Researcher: The target is a DUF3768 domain-containing protein from Alphaproteobacteria.

Its sequence is: MLTTATPAGADARLEQIARLNDRTRLGLDRSARVVITRNCLERLAEAEGAPEETIVLQARLMAAFRHCTFSEDSPERDFAAIEFLGRKVWMKIDYYDAAMEFGSEDPADASITTRVMTILLPEDY

The starting binder is a nanobody: QLQLVESGGGLVQAGGSMRLSCAASRNISSAVVGWHRQAPGKQRELVAKILKSSAVYADSVKGRFTISRDNTKNTVYLQMNSLKVEDTAVYYCAAFFFIGEPEYWGQGTQVTVSS

Predicted starting complex, target first:
Amino acid sequence: MLTTATPAGADARLEQIARLNDRTRLGLDRSARVVITRNCLERLAEAEGAPEETIVLQARLMAAFRHCTFSEDSPERDFAAIEFLGRKVWMKIDYYDAAMEFGSEDPADASITTRVMTILLPEDY
Amino acid sequence: QLQLVESGGGLVQAGGSMRLSCAASRNISSAVVGWHRQAPGKQRELVAKILKSSAVYADSVKGRFTISRDNTKNTVYLQMNSLKVEDTAVYYCAAFFFIGEPEYWGQGTQVTVSS
């Protein structure tokens, strides 16, 4: 019988971060900020040929990301790329402190972290 | 707080290949990292950018250039194949951690493609 040592603290911390990111992506974290860039809104509205309310379009984008897949190089589930209305759209979750002046000191600690989910086109960087 | 150092530039004949490296002084796995270039008398232009496994390219380099990253080395690469004289420029690495925040830039590395 072997005792197998794993980096349980690192794996548990990573999964805690990923679960908190899931809550943000699924719309279950009321303290999170969801941002869609103006360029992303404008380009997607053009693609539909009719204007939509910003909230409706944002809700459709969040629904599209609800079931997205994550690559292994996004183990925190903090980034996804989808195709939406013929365009590549990115979602990125960033971790800020409560004042939103700096990055969070501990993304696994929701009490000191404000998550900002940004929906954007790659050209917005 | 972040330093970016480009390397791998130099002189190459048209049709040749070259790989640029951008080494970061700290973890850039969550950053958008891009290569930009500036030819004499022209404005700086995007060549390629990457976030995680998602990459985008300028039309002028699609099919010839490949951006990649090795997060264990905090390094991003630009593999440049089928080089043209028009690819001659100073190539800059840039990193962006948060949208709307200041970006970080390297000092640049010269790439010269001779005919």

Where do they meet?

Modeller: On a face of strands carrying target F79, W90 and K92, bordered by acidic loop residues and by P122 and Y125 at the chain's end. Numbering is sequential along each chain, without an antibody scheme. All structures and outcomes here are predictions, with no measured affinities behind them.

Researcher: What about L to Y at binder position 51 and V to D at 56, both in CDR2? L51 lies against target F79, W90 and K92, and V56 against P122.

Modeller: That mutant underperforms in silico and has no reliable pose, so the start remains our reference, the best design so far. Extra bulk or a charge may suit these largely nonpolar contacts poorly.

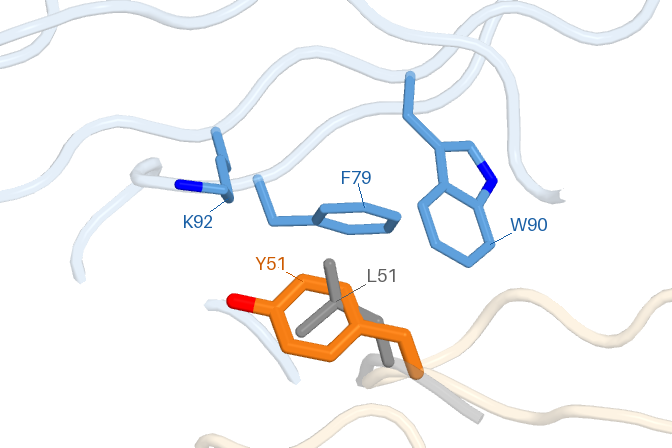
L to Y at position 51 beside target F79, W90 and K92, with the old side chain gray, the new one orange and target residues blue. Throughout, dashed lines are the polar contacts of just the one model drawn; the description keeps to bonds found in a majority of the models.

Researcher: And K to V at 49, in CDR2? The lysine touches target W90 and hydrogen-bonds to the backbone of P122 and Y125.

Modeller: It comes out ahead in the prediction and becomes the reference. Valine rests on target W90 and P122. Binder framework residue L46 gains target E123, while binder I99 loses Y125. A compact hydrophobic group probably fits here without the cost of partly burying a charge.

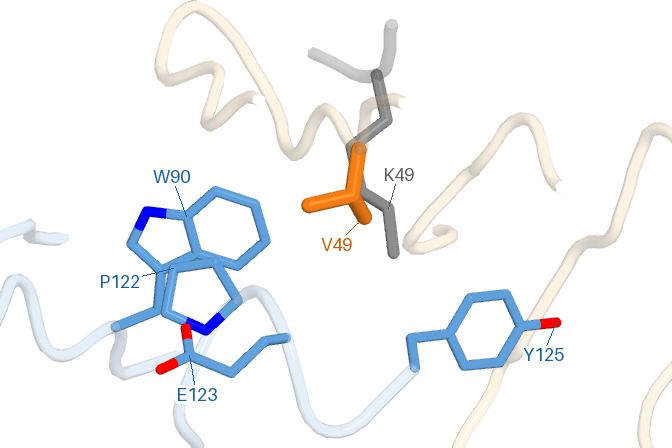
K to V at position 49, with target W90, P122, E123 and Y125.

Researcher: Take K to N at 52 with A to Q at 95. Binder K52 forms a salt bridge with target D78 and touches F79; A95, in CDR3, has no lasting contact.

Modeller: The pair underperforms badly in silico, with no dependable placement. Losing the salt bridge may matter, but glutamine could also disturb the nanobody itself.

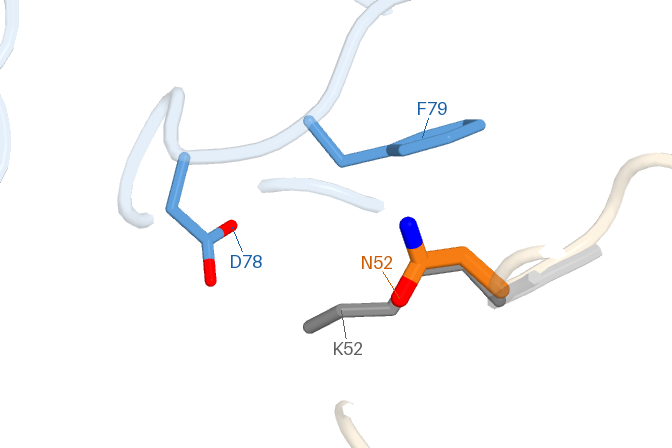
K to N at position 52, laid onto the earlier pose, with target D78 and F79.

Researcher: How about S to G at 54 and V to I at 56? The serine touches target F79 and W90, hydrogen-bonding to the latter; the valine now meets K88 and P122.

Modeller: This falls far behind in the prediction, and its position is uncertain. Glycine removes the hydroxyl and may loosen CDR2, while isoleucine may crowd its neighbours.

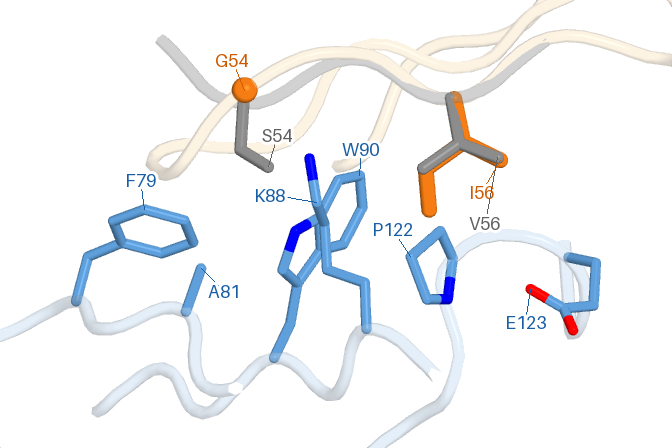
S to G at position 54 and V to I at 56, overlaid on the earlier pose, with target F79, A81, K88, W90, P122 and E123.

Researcher: What of V to F at 49 with F to S at 98? The valine contacts target W90 and P122; the phenylalanine, in CDR3, contacts K92, T118 and L120.

Modeller: In silico it underperforms by a wide margin. No trustworthy complex emerges. A ring may be too large at 49, or serine too small to replace the packing at 98.

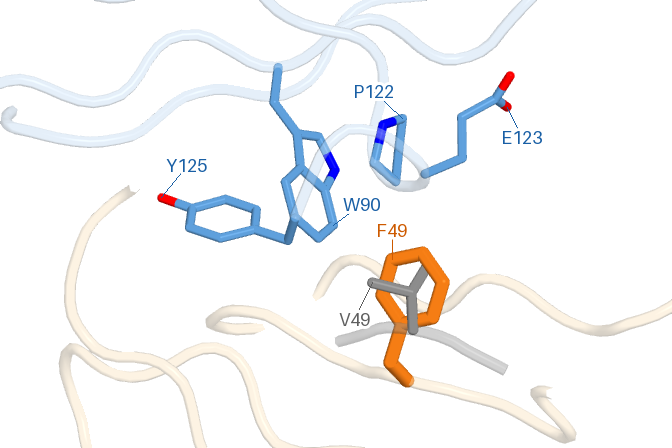
V to F at position 49, with target W90, P122, E123 and Y125.

Researcher: Suppose the only replacement is P to A at 102, a CDR3 residue with no consistent target contact.

Modeller: The mutant comes out far behind in the prediction, without a settled pose. Contacts do not explain this.

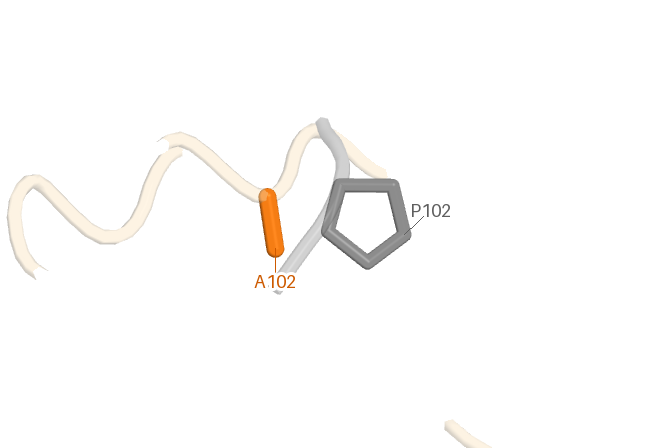
P to A at position 102, laid onto the earlier pose, with no target residue near enough to draw.

Researcher: And P to A at 102 together with V to A at 56, where valine touches target K88 and P122?

Modeller: This outperforms the reference in silico, and both replacements carry forward. Binder A56 keeps only target P122, and A102 still makes no stable contact. Binder K52 and S53 gain hydrogen bonds to target D73, while binder S30 loses its backbone bond to K92. Since the replacement at 102 fares poorly alone, alanine at 56 appears to make the difference, perhaps by letting CDR2 settle closer.

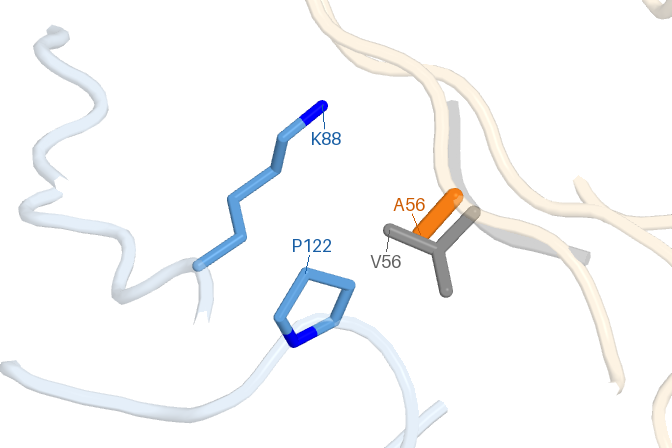
V to A at position 56, with target K88 and P122.

Researcher: Consider S to L at 54 and A to I at 56. The serine still sits on target F79 and W90 with its hydrogen bond, and the alanine on P122.

Modeller: The prediction puts it far behind and cannot place it reliably. Both side chains grow, plausibly beyond the space available, and leucine lacks the hydroxyl.

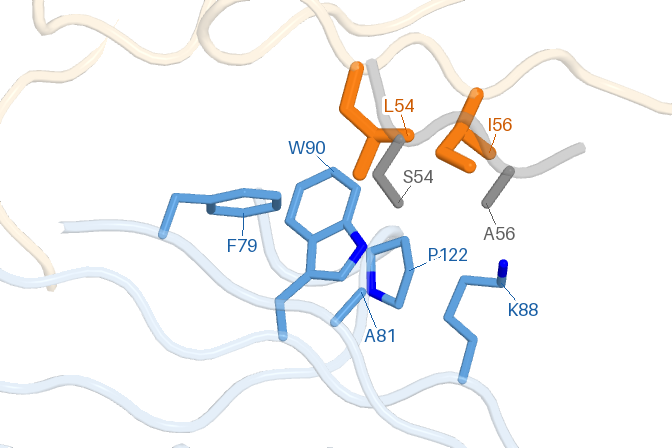
S to L at position 54 and A to I at 56, with target F79, A81, K88, W90 and P122.

Researcher: What about V to Y at 49 with K to I at 52? The valine meets target W90 and P122; the lysine touches D73 and F79 and bonds to D73's backbone.

Modeller: It underperforms heavily in silico, leaving the pose unresolved. Tyrosine may overfill position 49, and isoleucine's side chain cannot hydrogen-bond, but their effects are not separated.

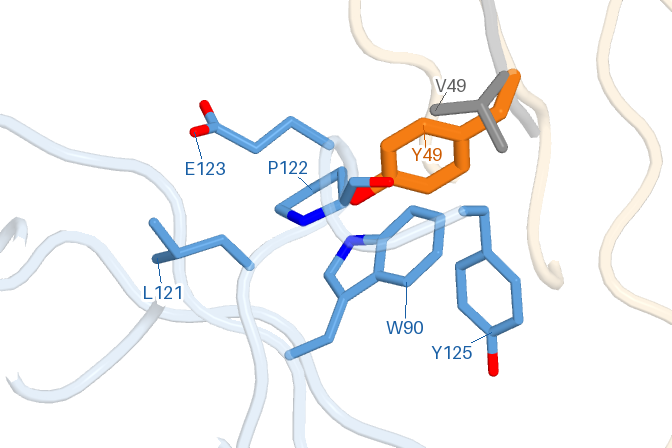
V to Y at position 49, overlaid on the earlier pose, with target W90, L121, P122, E123 and Y125.

Researcher: And S to Q at 30, in CDR1, with V to L at 49? The serine just grazes target K92, and the valine rests on W90 and P122.

Modeller: That comes out behind in the prediction. Glutamine only brushes target D78 and K92, leucine keeps P122 but loses W90, and binder F97 loses its backbone hydrogen bond to K92. The longer leucine may nudge the binder out of register.

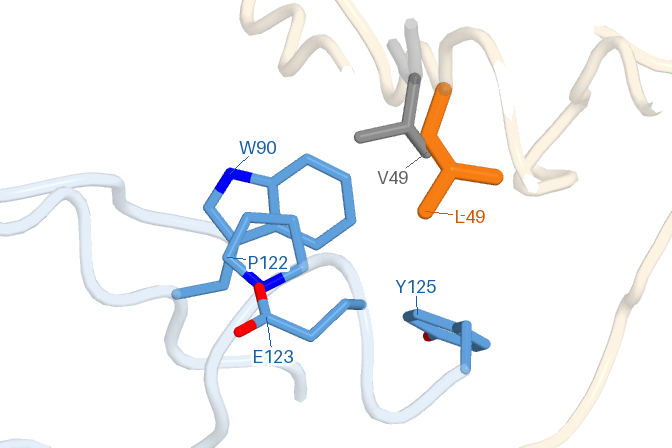
V to L at position 49, with target W90, P122, E123 and Y125.

Researcher: How does S to P at 54 fare with A to Y at 55? The serine contacts target F79 and W90, and the alanine's backbone hydrogen-bonds to K88.

Modeller: It lands far behind in the prediction, with no clear docking arrangement. Proline removes the hydroxyl and restricts the backbone, while tyrosine adds bulk; either could distort CDR2.

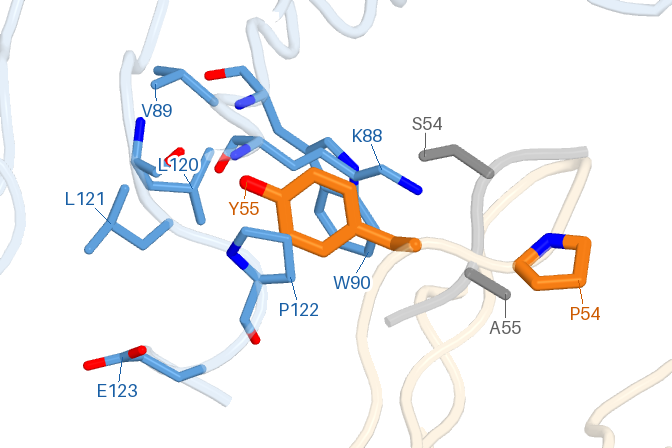
S to P at position 54 and A to Y at 55, laid onto the earlier pose, with target K88, V89, W90, L120, L121, P122 and E123.

Researcher: Take V to L at 49 with S to V at 54. Both old residues touch target W90, with P122 also beside the valine and F79 beside the serine.

Modeller: The mutant underperforms in silico. Leucine adds target Y125, and the new valine keeps both rings but lacks the W90 hydrogen bond. Binder K52 trades target F79 for S74, and binder I99 gains K92 and a backbone bond to D94. The lost hydrogen bond may outweigh these gains. Binder F97 also loses its bond to target K92 again, hinting that leucine shifts CDR3.

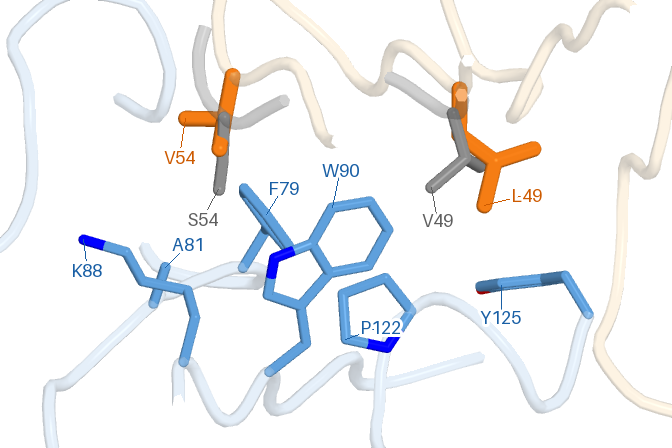
V to L at position 49 and S to V at 54, with target F79, A81, K88, W90, P122 and Y125.

Researcher: What of K to N at 52 with F to W at 98? The lysine engages target D73 and F79, and the phenylalanine now lies against D94, Y96 and G103.

Modeller: It underperforms greatly in silico and yields no credible pose. Asparagine may be too short, or tryptophan too broad.

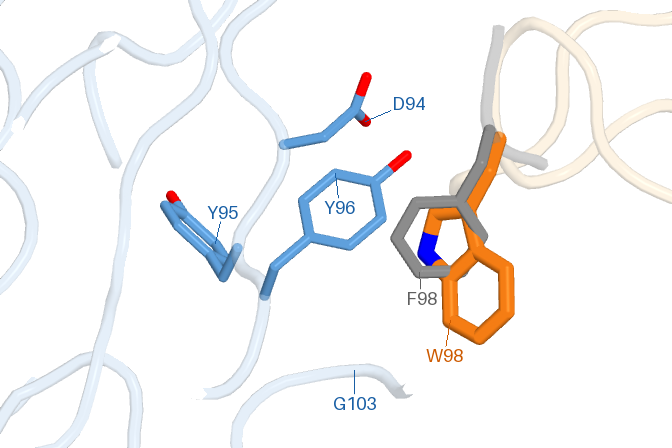
F to W at position 98, with target D94, Y95, Y96 and G103.

Researcher: And K to Y at 52 with I to F at 99? The lysine has those same contacts, and the isoleucine, in CDR3, touches target T118 and Y125.

Modeller: This pair comes out ahead in the prediction and becomes the reference. Tyrosine lies along target D73, S74 and F79 and hydrogen-bonds to D78. Phenylalanine reaches target T37, T118, L120, D124 and Y125, with a backbone bond to D94. Both rings seem to cover the surface more fully, though neither can take sole credit.

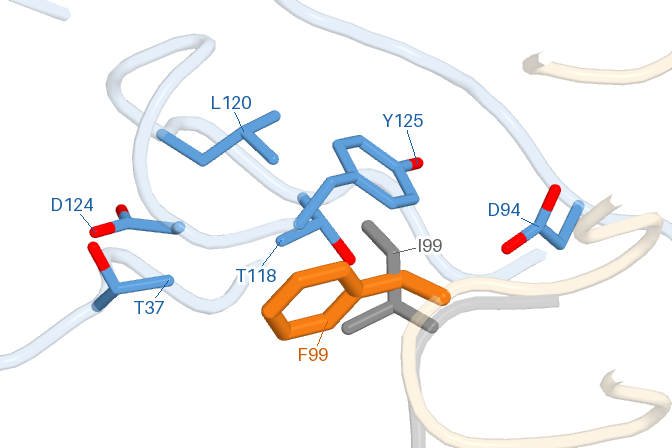
I to F at position 99, with target T37, D94, T118, L120, D124 and Y125.

Researcher: How about S to L at 54 with F to S at 99? The serine meets target F79 and W90, and the phenylalanine occupies the patch you just described.

Modeller: In the prediction it drops far behind, with no secure placement. Serine probably leaves that patch unfilled, and leucine's side chain cannot hydrogen-bond to target W90.

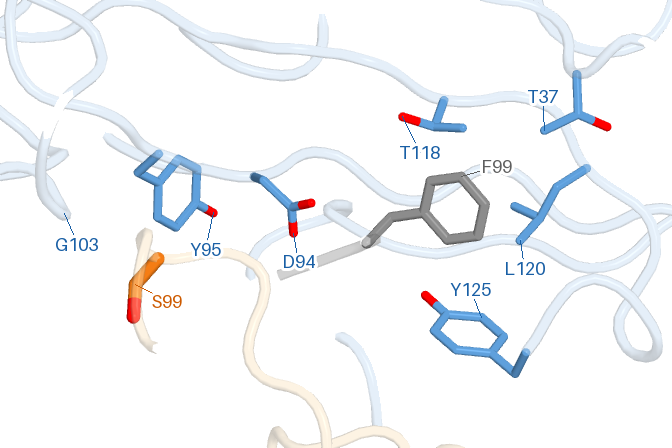
F to S at position 99, overlaid on the earlier pose, with target T37, D94, Y95, G103, T118, L120 and Y125.

Researcher: And S to G at 53 with F to I at 99? This CDR2 serine bonds to target D73 through both backbone and side chain; the phenylalanine covers the same patch.

Modeller: That underperforms sharply in silico. Glycine keeps only the backbone bond, and isoleucine only target T118 and Y125. Binder V32 also loses target W90, and binder Y52 loses S74. The missing hydroxyl and the missing ring may both contribute.

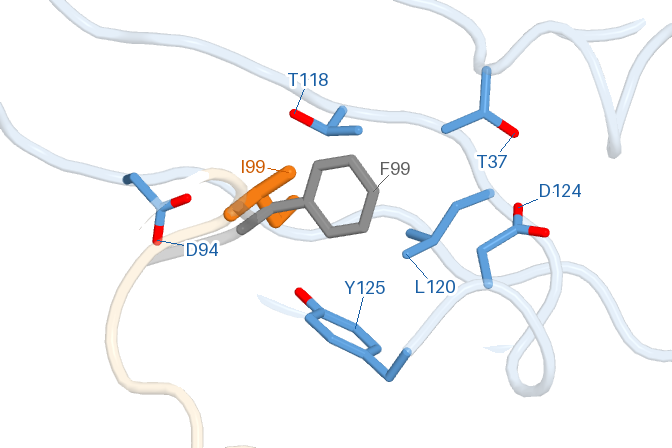
F to I at position 99, with target T37, D94, T118, L120, D124 and Y125.

Researcher: Which design is best overall?

Modeller: The one carrying V49, Y52, A56, F99 and A102, which far outperforms the start in silico and has a confidently predicted interface.

Its sequence is: QLQLVESGGGLVQAGGSMRLSCAASRNISSAVVGWHRQAPGKQRELVAVILYSSAAYADSVKGRFTISRDNTKNTVYLQMNSLKVEDTAVYYCAAFFFFGEAEYWGQGTQVTVSS

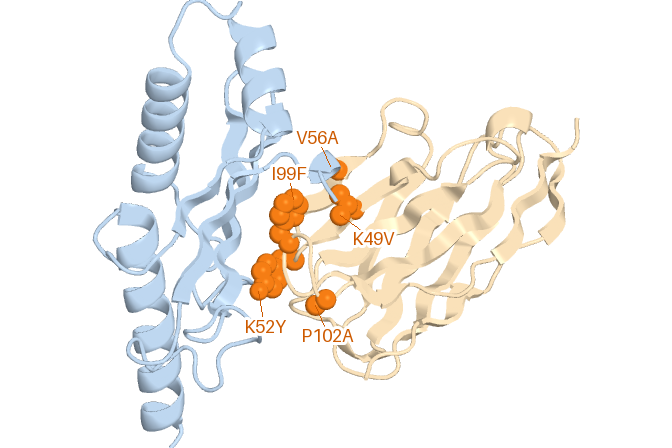
The whole final complex, with the target pale blue, the binder pale orange and side chains that differ from the start as orange spheres.

Researcher: So what does this target want from a binder?

Modeller: The predictions favor a close-fitting CDR2 around target F79, W90 and P122: compact, hydrophobic valine at 49, leucine at 51, a small hydrogen-bonding serine at 54 and alanine at 56. Toward target D73 and D78, they favor hydroxyl donors, tyrosine at 52 and serine at 53. In CDR3, they favor phenylalanines at 98 and 99, the latter spanning target T118, L120 and Y125. Backbone bonds from binder positions 55, 97 and 99 to target K88, K92 and D94 complete the fit.

They disfavor larger residues at 49 and 56, asparagine or isoleucine at 52, replacing the serine at 54, and removing the rings at 98 or 99. Most of those warnings come from paired replacements, so blame on any single position remains an inference.